Mutating a minibinder against Cysteiniphilum arsenate reductase

The starting design is a helical minibinder of 63 residues that lays its second helix across helices of the target, arsenate reductase from Cysteiniphilum.

Target: MYRLYHNPRCSKSRAAFEFLTQNNYDVEVIEYLNTPLSQADILRISEKLTVAKHMLIRSGDDDFKALNINDVEKLSDSEIAEILVKTPKLMQRPILETTAKAAIARPLEDMIAILE

Starting design: QISPEELLSPEGRRYTYLQYLYYALRRGMSEDEFLRYFARENGLTYEQVLAAFEAGEEEIEND

Folding the sequences together gives this model.
């Protein structure tokens, strides 16, 4: 079972959605800006990543910069989750979650690598 | 099957490039093998598919 954390206004997110649907993967699409993620959801996704967990944050966003965090790389998992629960637009997208793994599809190849 | 007009649409260009990623990464096809396969399967010329592939690659990789 796959979940795609999706923003339809994001071109990379649309490419991931198109790839999955045209190749007949059965994916639950979660528009996380409309259906907010819990802290538990974000922690679960974070544990499945193979990249550094702070990569879940869109750290170039002005709303993130306004938080005045000097070193995003030193944030704990719970601090990352608190930021993303409070401000969902700061979550990086798209994200594919499988039973065992998760990938940020930037590049798209990272998502394709964890498909079964 | 996709027509030449559909192939050159924004949707067709993206579709073509994403199909290449599938066949290349899941099936081990080279770019040339994919272009020839996709052209044959859709009744298109190699040049038509190459143009769509290059446009789709540009759009997805440069956004």
């Amino acid at each position: 079972m796959y979940r795609l954390y999706h923003n339809p206004r994001c071109s990379k997110s649309r490419a991931a959605f198109e790839f999955l649907t045209q190749n007949n993967y059965d994916v639950e699409v979660i528009e996380y800006l409309n259906t907010p993620l819990s802290q538990a959801d974000i922690l679960r996704i974070s544990e499945k990543l193979t990249v550094a967990k702070h990569m879940l944050i869109r750290s170039g966003d002005d709303d993130f910069k306004a938080l005045n965090i000097n070193d995003v790389e030193k944030l704990s998992d719970s601090e990352i989750a608190e930021i993303l629960v409070k401000t969902p637009k700061l979550m990086q997208r798209p994200i594919l979650e499988t039973t065992a793994k998760a990938a940020i599809a930037r590049p798209l190849e990272d998502m394709i690598a964890i498909l079964e | 099957q996709i027509s030449p007009e559909e192939l050159l649409s924004p949707e067709g260009r993206r579709y073509t490039y994403l199909q290449y990623l599938y066949y290349a990464l899941r099936r081990g096809m080279s770019e040339d093998e994919f272009l020839r396969y996709f052209a044959r399967e859709n009744g298109l010329t190699y040049e038509q598919v190459l143009a769509a592939f290059e446009a789709g690659e540009e759009e997805i990789e440069n956004d």

Binder Leu18, Leu21, Tyr22 and Leu25 cover a largely nonpolar patch that includes target Phe19, Leu108 and Ile112. At one end, binder Arg14 forms a salt bridge with target Glu18; at the other, binder Arg26 reaches the target's last residues. The binder's tail lies by target Ser11 and Lys12.

All structures and binding changes here come from computer predictions, not measurements. Each mutant is built on and compared with the working design, the best so far. Mutations are always in the binder.

1. What happens on changing Arg26 to Lys? The arginine lies against target Ile112 and Leu115 and hydrogen-bonds to the backbone of Leu115 and Glu116. Result: Computed binding goes up, and this becomes the working design. Lysine keeps both nonpolar contacts and now bonds to the backbone of target Ile112 and Leu115. Its compact amine may better suit the carbonyls exposed where the target helix ends.

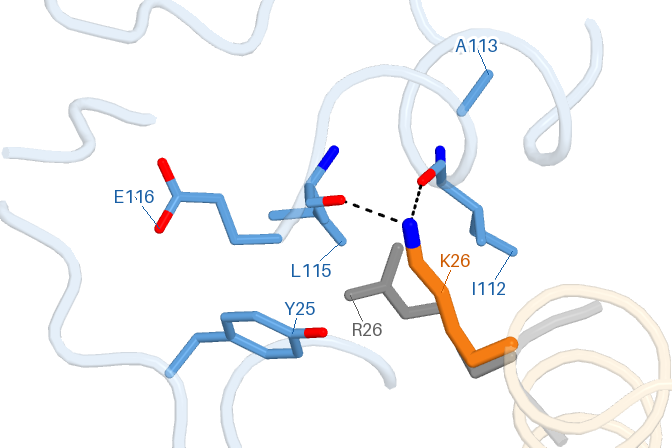
Arg26 to Lys near target Ile112, Leu115 and Glu116, with the old side chain gray, the new one orange and target residues blue. Throughout, dashed lines are the polar contacts of just the one model drawn; a bond that most other predictions lack is treated as absent in the text.

2. How do Pro4 to Ala, Tyr22 to Phe and Asp63 to Asn fare together? Pro4 has no steady target contact, Tyr22 meets target Phe19 and Asn23, and Asp63 hydrogen-bonds to target Ser11. Result: The mutant comes out far behind in the prediction and is dropped. It cannot be placed reliably on the target, so no contacts are available to single out a cause.

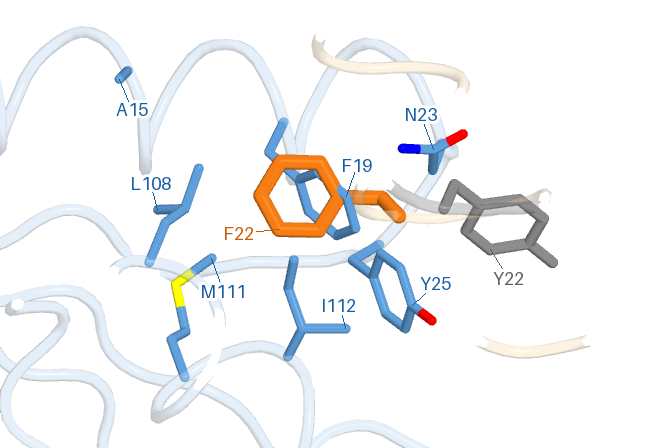
Tyr22 to Phe, laid onto the earlier design's pose, near target Phe19, Asn23 and Ile112.

3. What does Asp63 to Asn do alone? This final residue touches target Ser11 and hydrogen-bonds to it. Result: The mutation is predicted to improve binding and is kept. Asn63 makes a backbone hydrogen bond with target Ser11, and binder Glu61 gains one with target Lys12. Removing a charge may help the acidic tail settle. The previous loss therefore probably involves Ala4 or Phe22.

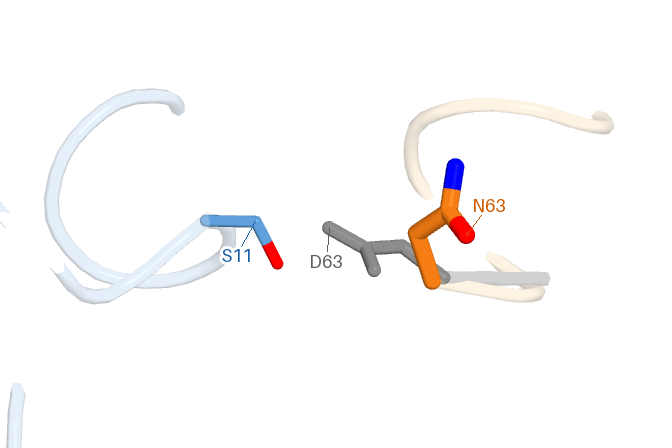
Asp63 to Asn beside target Ser11.

4. What is the effect of Leu18 to Tyr? The leucine sits mid-interface against target Glu18, Phe19 and Gln22. Result: Predicted binding is greatly reduced, and the leucine stays. No dependable binding position emerges. The larger ring may be hard to accommodate in this version of the binder, though no contacts confirm that.

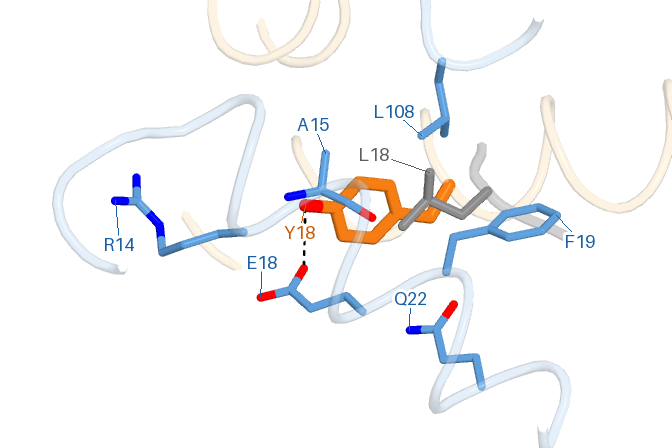
Leu18 to Tyr among target Ala15, Glu18, Phe19 and Gln22.

5. How does the design respond to Leu25 to Val? The leucine rests on target Glu109 and Ile112. Result: This mutant comes out ahead in the prediction and becomes the working design. Valine keeps both partners and adds target Ala113, while binder Leu21 reaches target Glu109. A shorter side chain perhaps lets the helices sit closer. Meanwhile, binder Tyr22 leaves target Asn23, and binder Ile60 and Glu61 lose their backbone bonds with target Lys12.

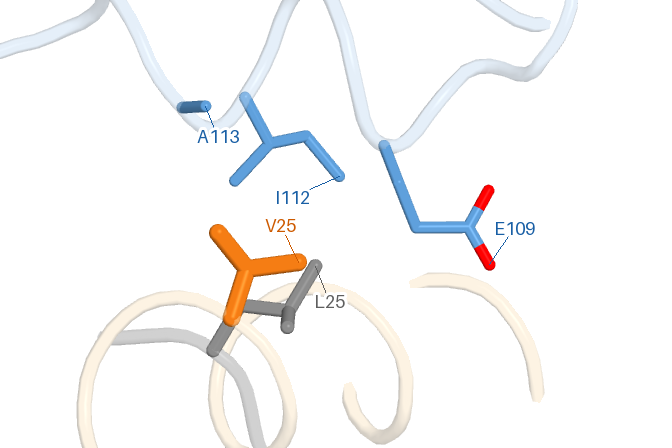
Leu25 to Val against target Glu109, Ile112 and Ala113.

6. What about Leu18 to Tyr together with Ala24 to Lys? Leu18 now contacts target Glu18 and Phe19, while Ala24 has no lasting partner. Result: Predicted binding is improved, and both mutations are carried forward. Tyr18 spreads across target Ala15, Glu18, Phe19, Gln22 and Leu108, hydrogen-bonding to Glu18 and the Ala15 backbone. Lys24 forms a salt bridge with target Glu109. Binder Leu21 loses touch with target Ile112, as does binder Lys26 with target Leu115. The same tyrosine fared badly in mutant 4, so its value seems to depend on Lys24, the newly acquired Val25, or both.

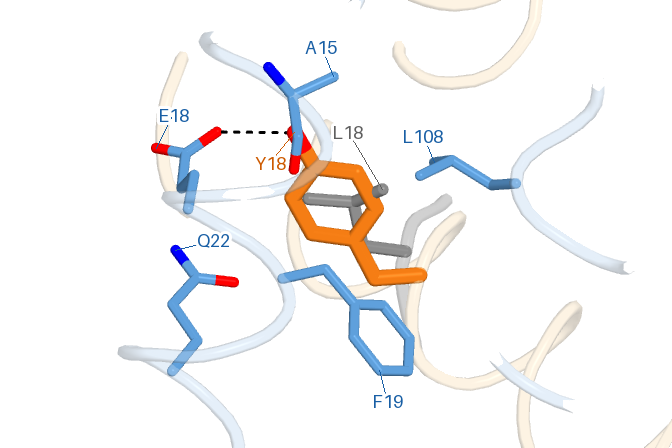
Leu18 to Tyr among target Ala15, Glu18, Phe19, Gln22 and Leu108.

7. Does Glu59 to Gln matter? This glutamate in the fourth helix makes no steady contact with the target. Result: Predicted binding is essentially unchanged, and the working design stands. Glutamine finds no partner either, which probably explains why the charge matters little here.

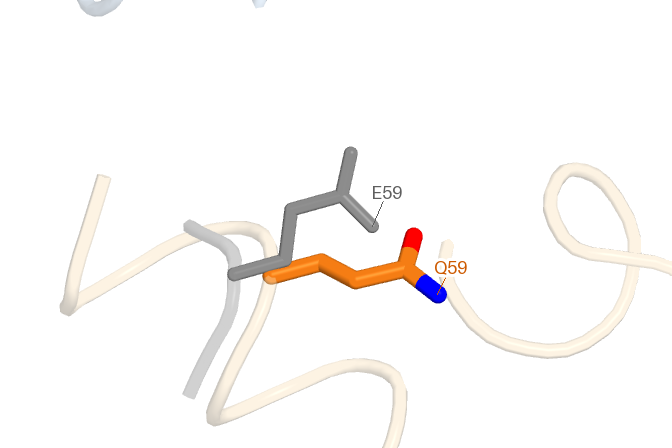
Glu59 to Gln, with no target residue near enough to draw.

8. What comes of Glu11 to Tyr, Tyr18 to Trp and Leu21 to Phe? Glu11 grazes target Gln22, Tyr18 spans the patch around target Phe19, and Leu21 contacts target Leu108 and Glu109. Result: Computed binding goes down sharply, and the mutant is discarded. Its position on the target is uncertain. Enlarging neighboring residues 18 and 21 could crowd the interface, but the three effects cannot be separated.

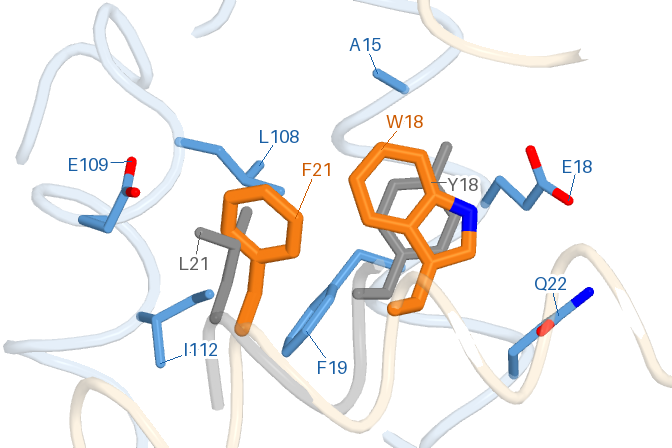
Tyr18 to Trp and Leu21 to Phe near target Phe19, Leu108, Glu109 and Ile112.

9. How does Gln19 to Leu play out? In the working design, the glutamine hydrogen-bonds to target Asn23. Result: The mutation is predicted to impair binding severely and is not kept. Leucine makes no steady contact, and binder Lys24 no longer rests against target Glu109. Replacing the amide with hydrocarbon probably removes a polar anchor that steadies the helix.

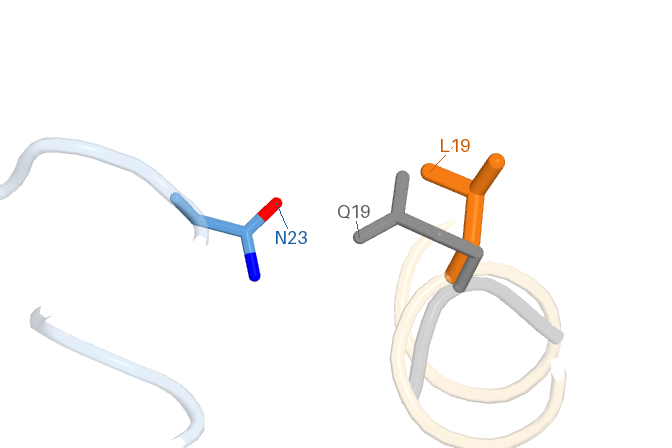
Gln19 to Leu beside target Asn23.

10. What follows from Leu8 to Ala, Tyr22 to Leu and Ile60 to Val? Leu8 has no steady target partner, Tyr22 leans on target Phe19, and Ile60 again has a backbone hydrogen bond with target Lys12. Result: Computed binding goes up, and all three join the working design. Ala8 makes no contact, Leu22 still meets target Phe19, and Val60 only brushes target Lys12 and Ala15. Binder Tyr18 loses its bond to the target Ala15 backbone. These contacts do not explain the gain, though they suggest that position 22 can do without a ring.

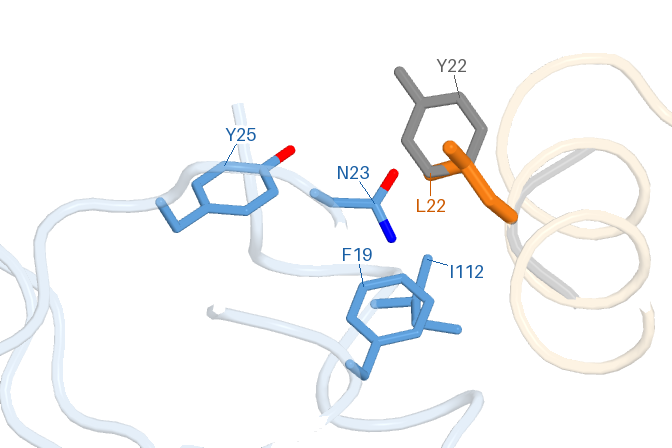
Tyr22 to Leu near target Phe19, Asn23 and Ile112.

11. What does Lys26 to Leu do? The lysine lies along target Ile112 and hydrogen-bonds to the backbone of Ile112 and Leu115. Result: The mutant falls far behind in the prediction, so lysine stays. Leucine still touches target Ile112 but cannot donate side-chain hydrogen bonds. Nonpolar contact alone appears insufficient here.

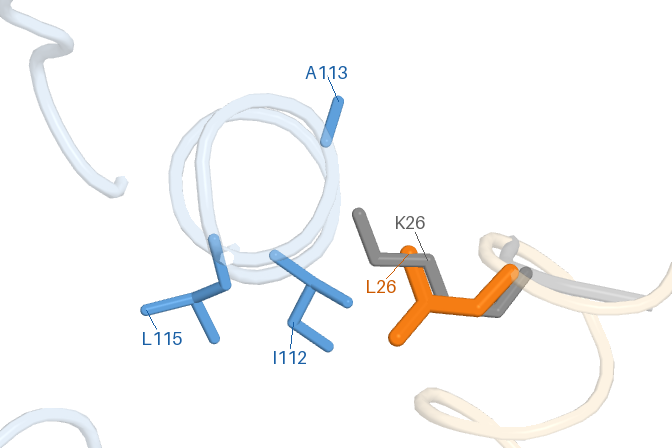
Lys26 to Leu near target Ile112, Ala113 and Leu115.

12. How do Tyr15 to Arg, Leu22 to Ile and Lys24 to Gln fare? Tyr15 contacts target Gln22, Leu22 contacts target Phe19, and Lys24 pairs with target Glu109. Result: Predicted binding is much reduced, and none is adopted. Arg15 and Ile22 keep the same partners, but neutral Gln24 only skims target Glu109. The lost salt bridge is a plausible cause, although the other mutations may contribute.

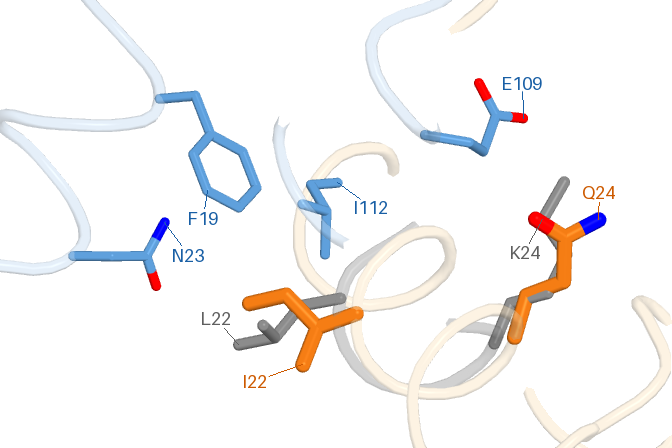
Leu22 to Ile and Lys24 to Gln near target Phe19, Glu109 and Ile112.

13. What is the effect of Glu11 to Trp? The glutamate lightly touches target Glu18 and Gln22. Result: Computed binding stays about level, and Glu11 is retained. Tryptophan settles against target Gln22, but covering this polar rim seems to add little. Since a large ring is tolerated here, the loss in mutant 8 more likely comes from position 18 or 21.

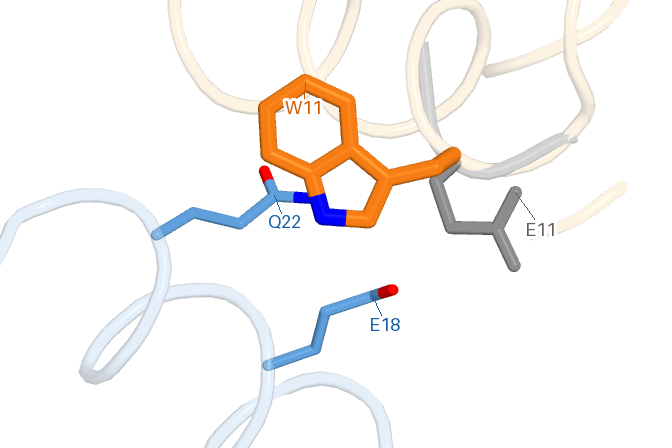
Glu11 to Trp beside target Glu18 and Gln22.

14. What happens with Lys26 to Glu? The lysine's amine bonds to the backbone of target Ile112 and Leu115. Result: Computed binding goes down steeply, and the mutant is set aside. No reliable complex is predicted. A carboxylate cannot donate those bonds and would probably be repelled by the carbonyl oxygens. With the leucine result, this points to a need for a positive hydrogen-bond donor.

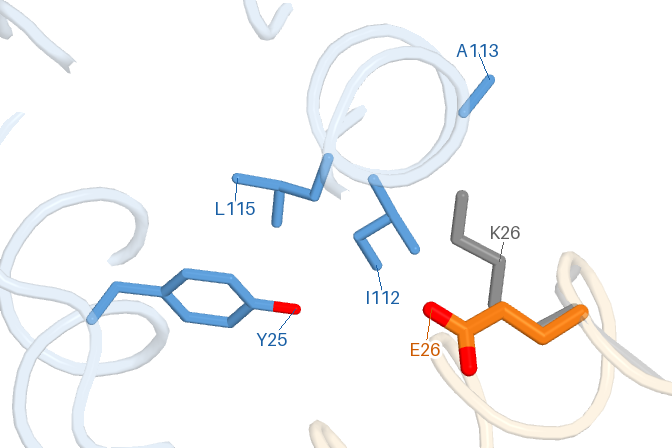
Lys26 to Glu, laid onto the earlier design's pose, near target Ile112, Ala113 and Leu115.

15. What about Arg14 to Lys with Leu21 to Thr? Arg14 lies against target Glu18 in a salt bridge, and Leu21 touches target Leu108 and Glu109. Result: The pair is predicted to impair binding greatly and is dropped. Lys14 keeps the bridge with less surrounding contact, and Thr21 meets target Glu109 and Ile112 but not Leu108. The tail also shifts: binder Glu61 loses a salt bridge with target Lys12, and binder Asn63 moves its backbone bond from target Ser11 to target Arg14. Uncovering target Leu108 may account for part of the loss.

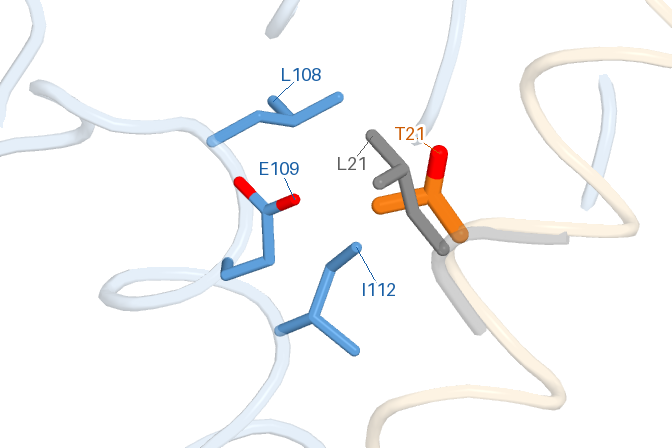
Leu21 to Thr near target Leu108, Glu109 and Ile112.

16. How does the design respond to Tyr15 to Thr and Leu21 to His? Tyr15 rests on target Gln22, and Leu21 on target Leu108 and Glu109. Result: This mutant comes out far behind in the prediction and is not kept. Thr15 hydrogen-bonds to target Gln22 and His21 to target Glu109, but the Leu108 contact disappears again. The new polar bonds apparently cannot replace the nonpolar coverage, though neither mutation is tested alone.

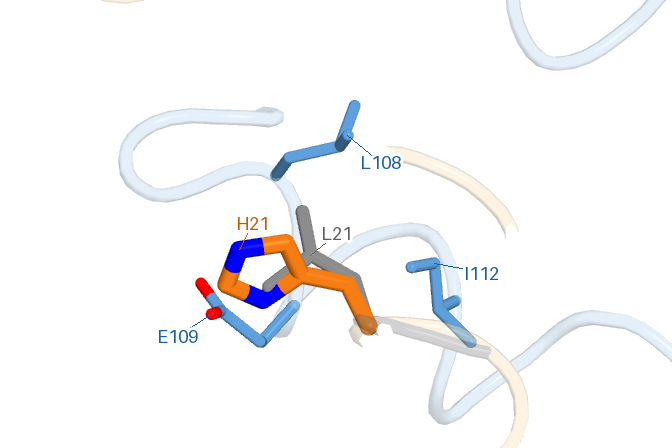
Leu21 to His near target Leu108, Glu109 and Ile112.

17. What comes of Arg14 to Ala, Tyr18 to Lys and Glu61 to Lys? Arg14 and Tyr18 both bond to target Glu18, Tyr18 also covers the central patch, and Glu61 pairs with target Lys12. Result: Predicted binding is heavily reduced, leaving the working design as it is. Ala14 loses contact. Lys18 takes over the salt bridge with target Glu18 and touches Phe19, but abandons target Ala15, Gln22 and Leu108. Lys61 only grazes the like-charged target Lys12, to which binder Asn63 gains a backbone bond. Several of these losses probably add up.

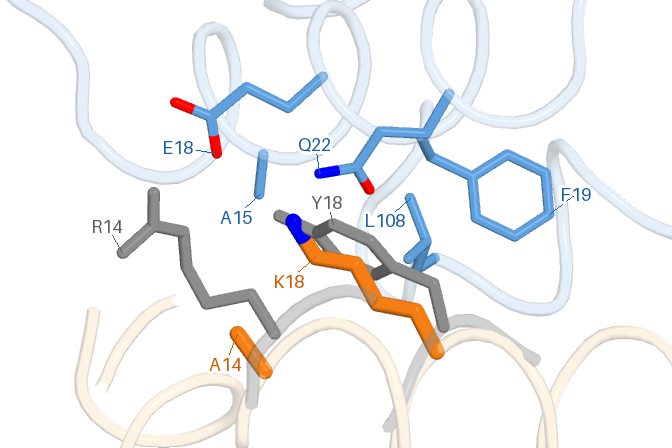
Tyr18 to Lys and Arg14 to Ala near target Ala15, Glu18, Phe19 and Leu108.

18. What do Tyr18 to Pro, Leu21 to Lys and Glu61 to Asp do together? Tyr18 and Leu21 share target Leu108, while Glu61 forms its salt bridge with target Lys12. Result: Computed binding goes far down, and all three are discarded. The prediction finds no convincing placement. Proline could disrupt the binding helix, and lysine would put a charge beside nonpolar surface, but individual effects are unknown.

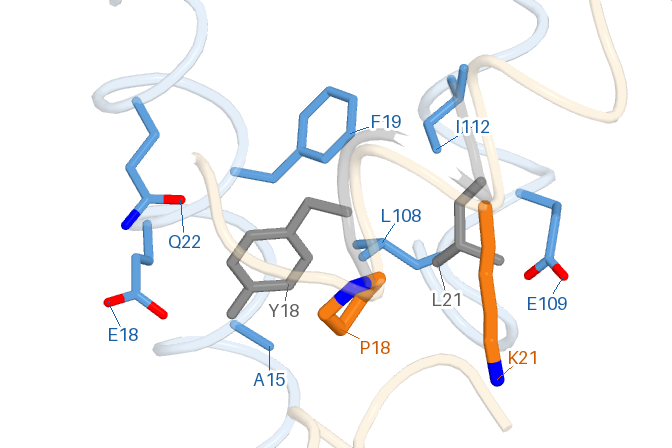
Tyr18 to Pro and Leu21 to Lys, laid onto the earlier design's pose, near target Phe19, Leu108 and Glu109.

19. How do Tyr18 to Trp and Gln19 to Ser fare? Tyr18 reaches from target Glu18 across to Leu108, and Gln19 hydrogen-bonds to target Asn23. Result: The mutant ends up far behind in the prediction and is dropped. Trp18 keeps target Glu18, Phe19 and Gln22 but loses Ala15, Leu108 and the hydrogen bond to Glu18. Ser19, probably too short, makes no steady contact. Either mutation could be responsible.

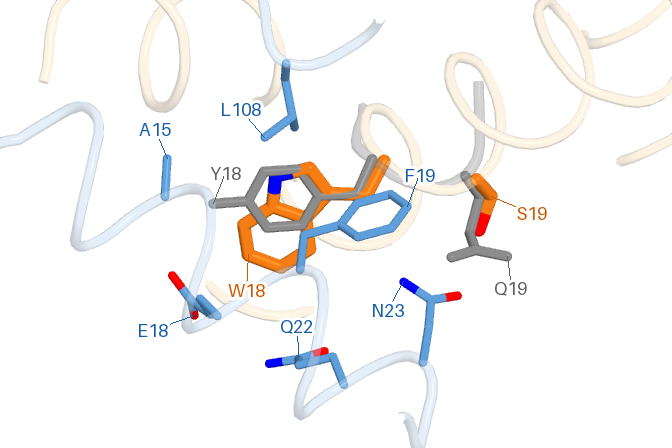
Tyr18 to Trp and Gln19 to Ser near target Glu18, Phe19, Gln22 and Asn23.

The best design overall is mutant 10, which has a confidently modelled interface and comes out far ahead of the start in the prediction. It carries Leu8 to Ala, Leu18 to Tyr, Tyr22 to Leu, Ala24 to Lys, Leu25 to Val, Arg26 to Lys, Ile60 to Val and Asp63 to Asn.

Final design: QISPEELASPEGRRYTYYQYLLYKVKRGMSEDEFLRYFARENGLTYEQVLAAFEAGEEEVENN

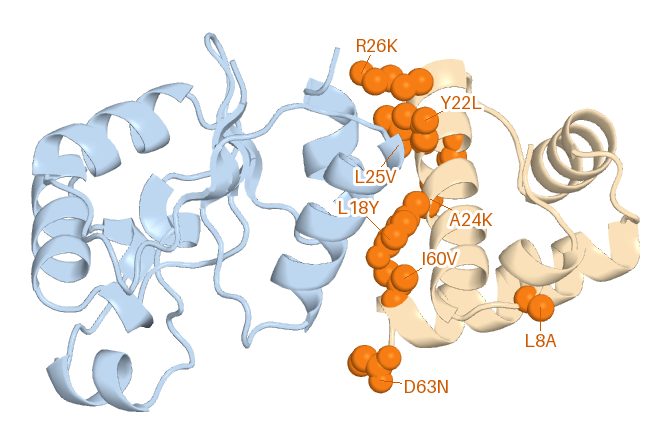
The whole final complex, with the target pale blue, the binder pale orange and side chains that differ from the start as orange spheres.

What does this target want from a binder? The predictions favor a helix with a closely fitted nonpolar center: Leu21 on target Leu108, Leu22 on target Phe19, and a small Val25 by target Ile112 and Ala113. With Lys24 and Val25 present, they favor Tyr18, which covers the central patch and bonds to target Glu18.

Around that center, they favor polar partners: Lys26 for the backbone of target Ile112 and Leu115, Gln19 for target Asn23, and neutral Asn63 by target Ser11. The salt bridges from binder Arg14, Lys24 and Glu61 to target Glu18, Glu109 and Lys12, respectively, also look worth keeping, as does binder Tyr15 on target Gln22, though these are only changed alongside other mutations.

The clearest things to avoid are leucine or glutamate at binder position 26 and leucine at 19. Mutants with a polar residue at 21 or tryptophan, lysine or proline at 18 are also strongly disfavored, always in combinations. The single mutations at positions 11 and 59 make little predicted difference.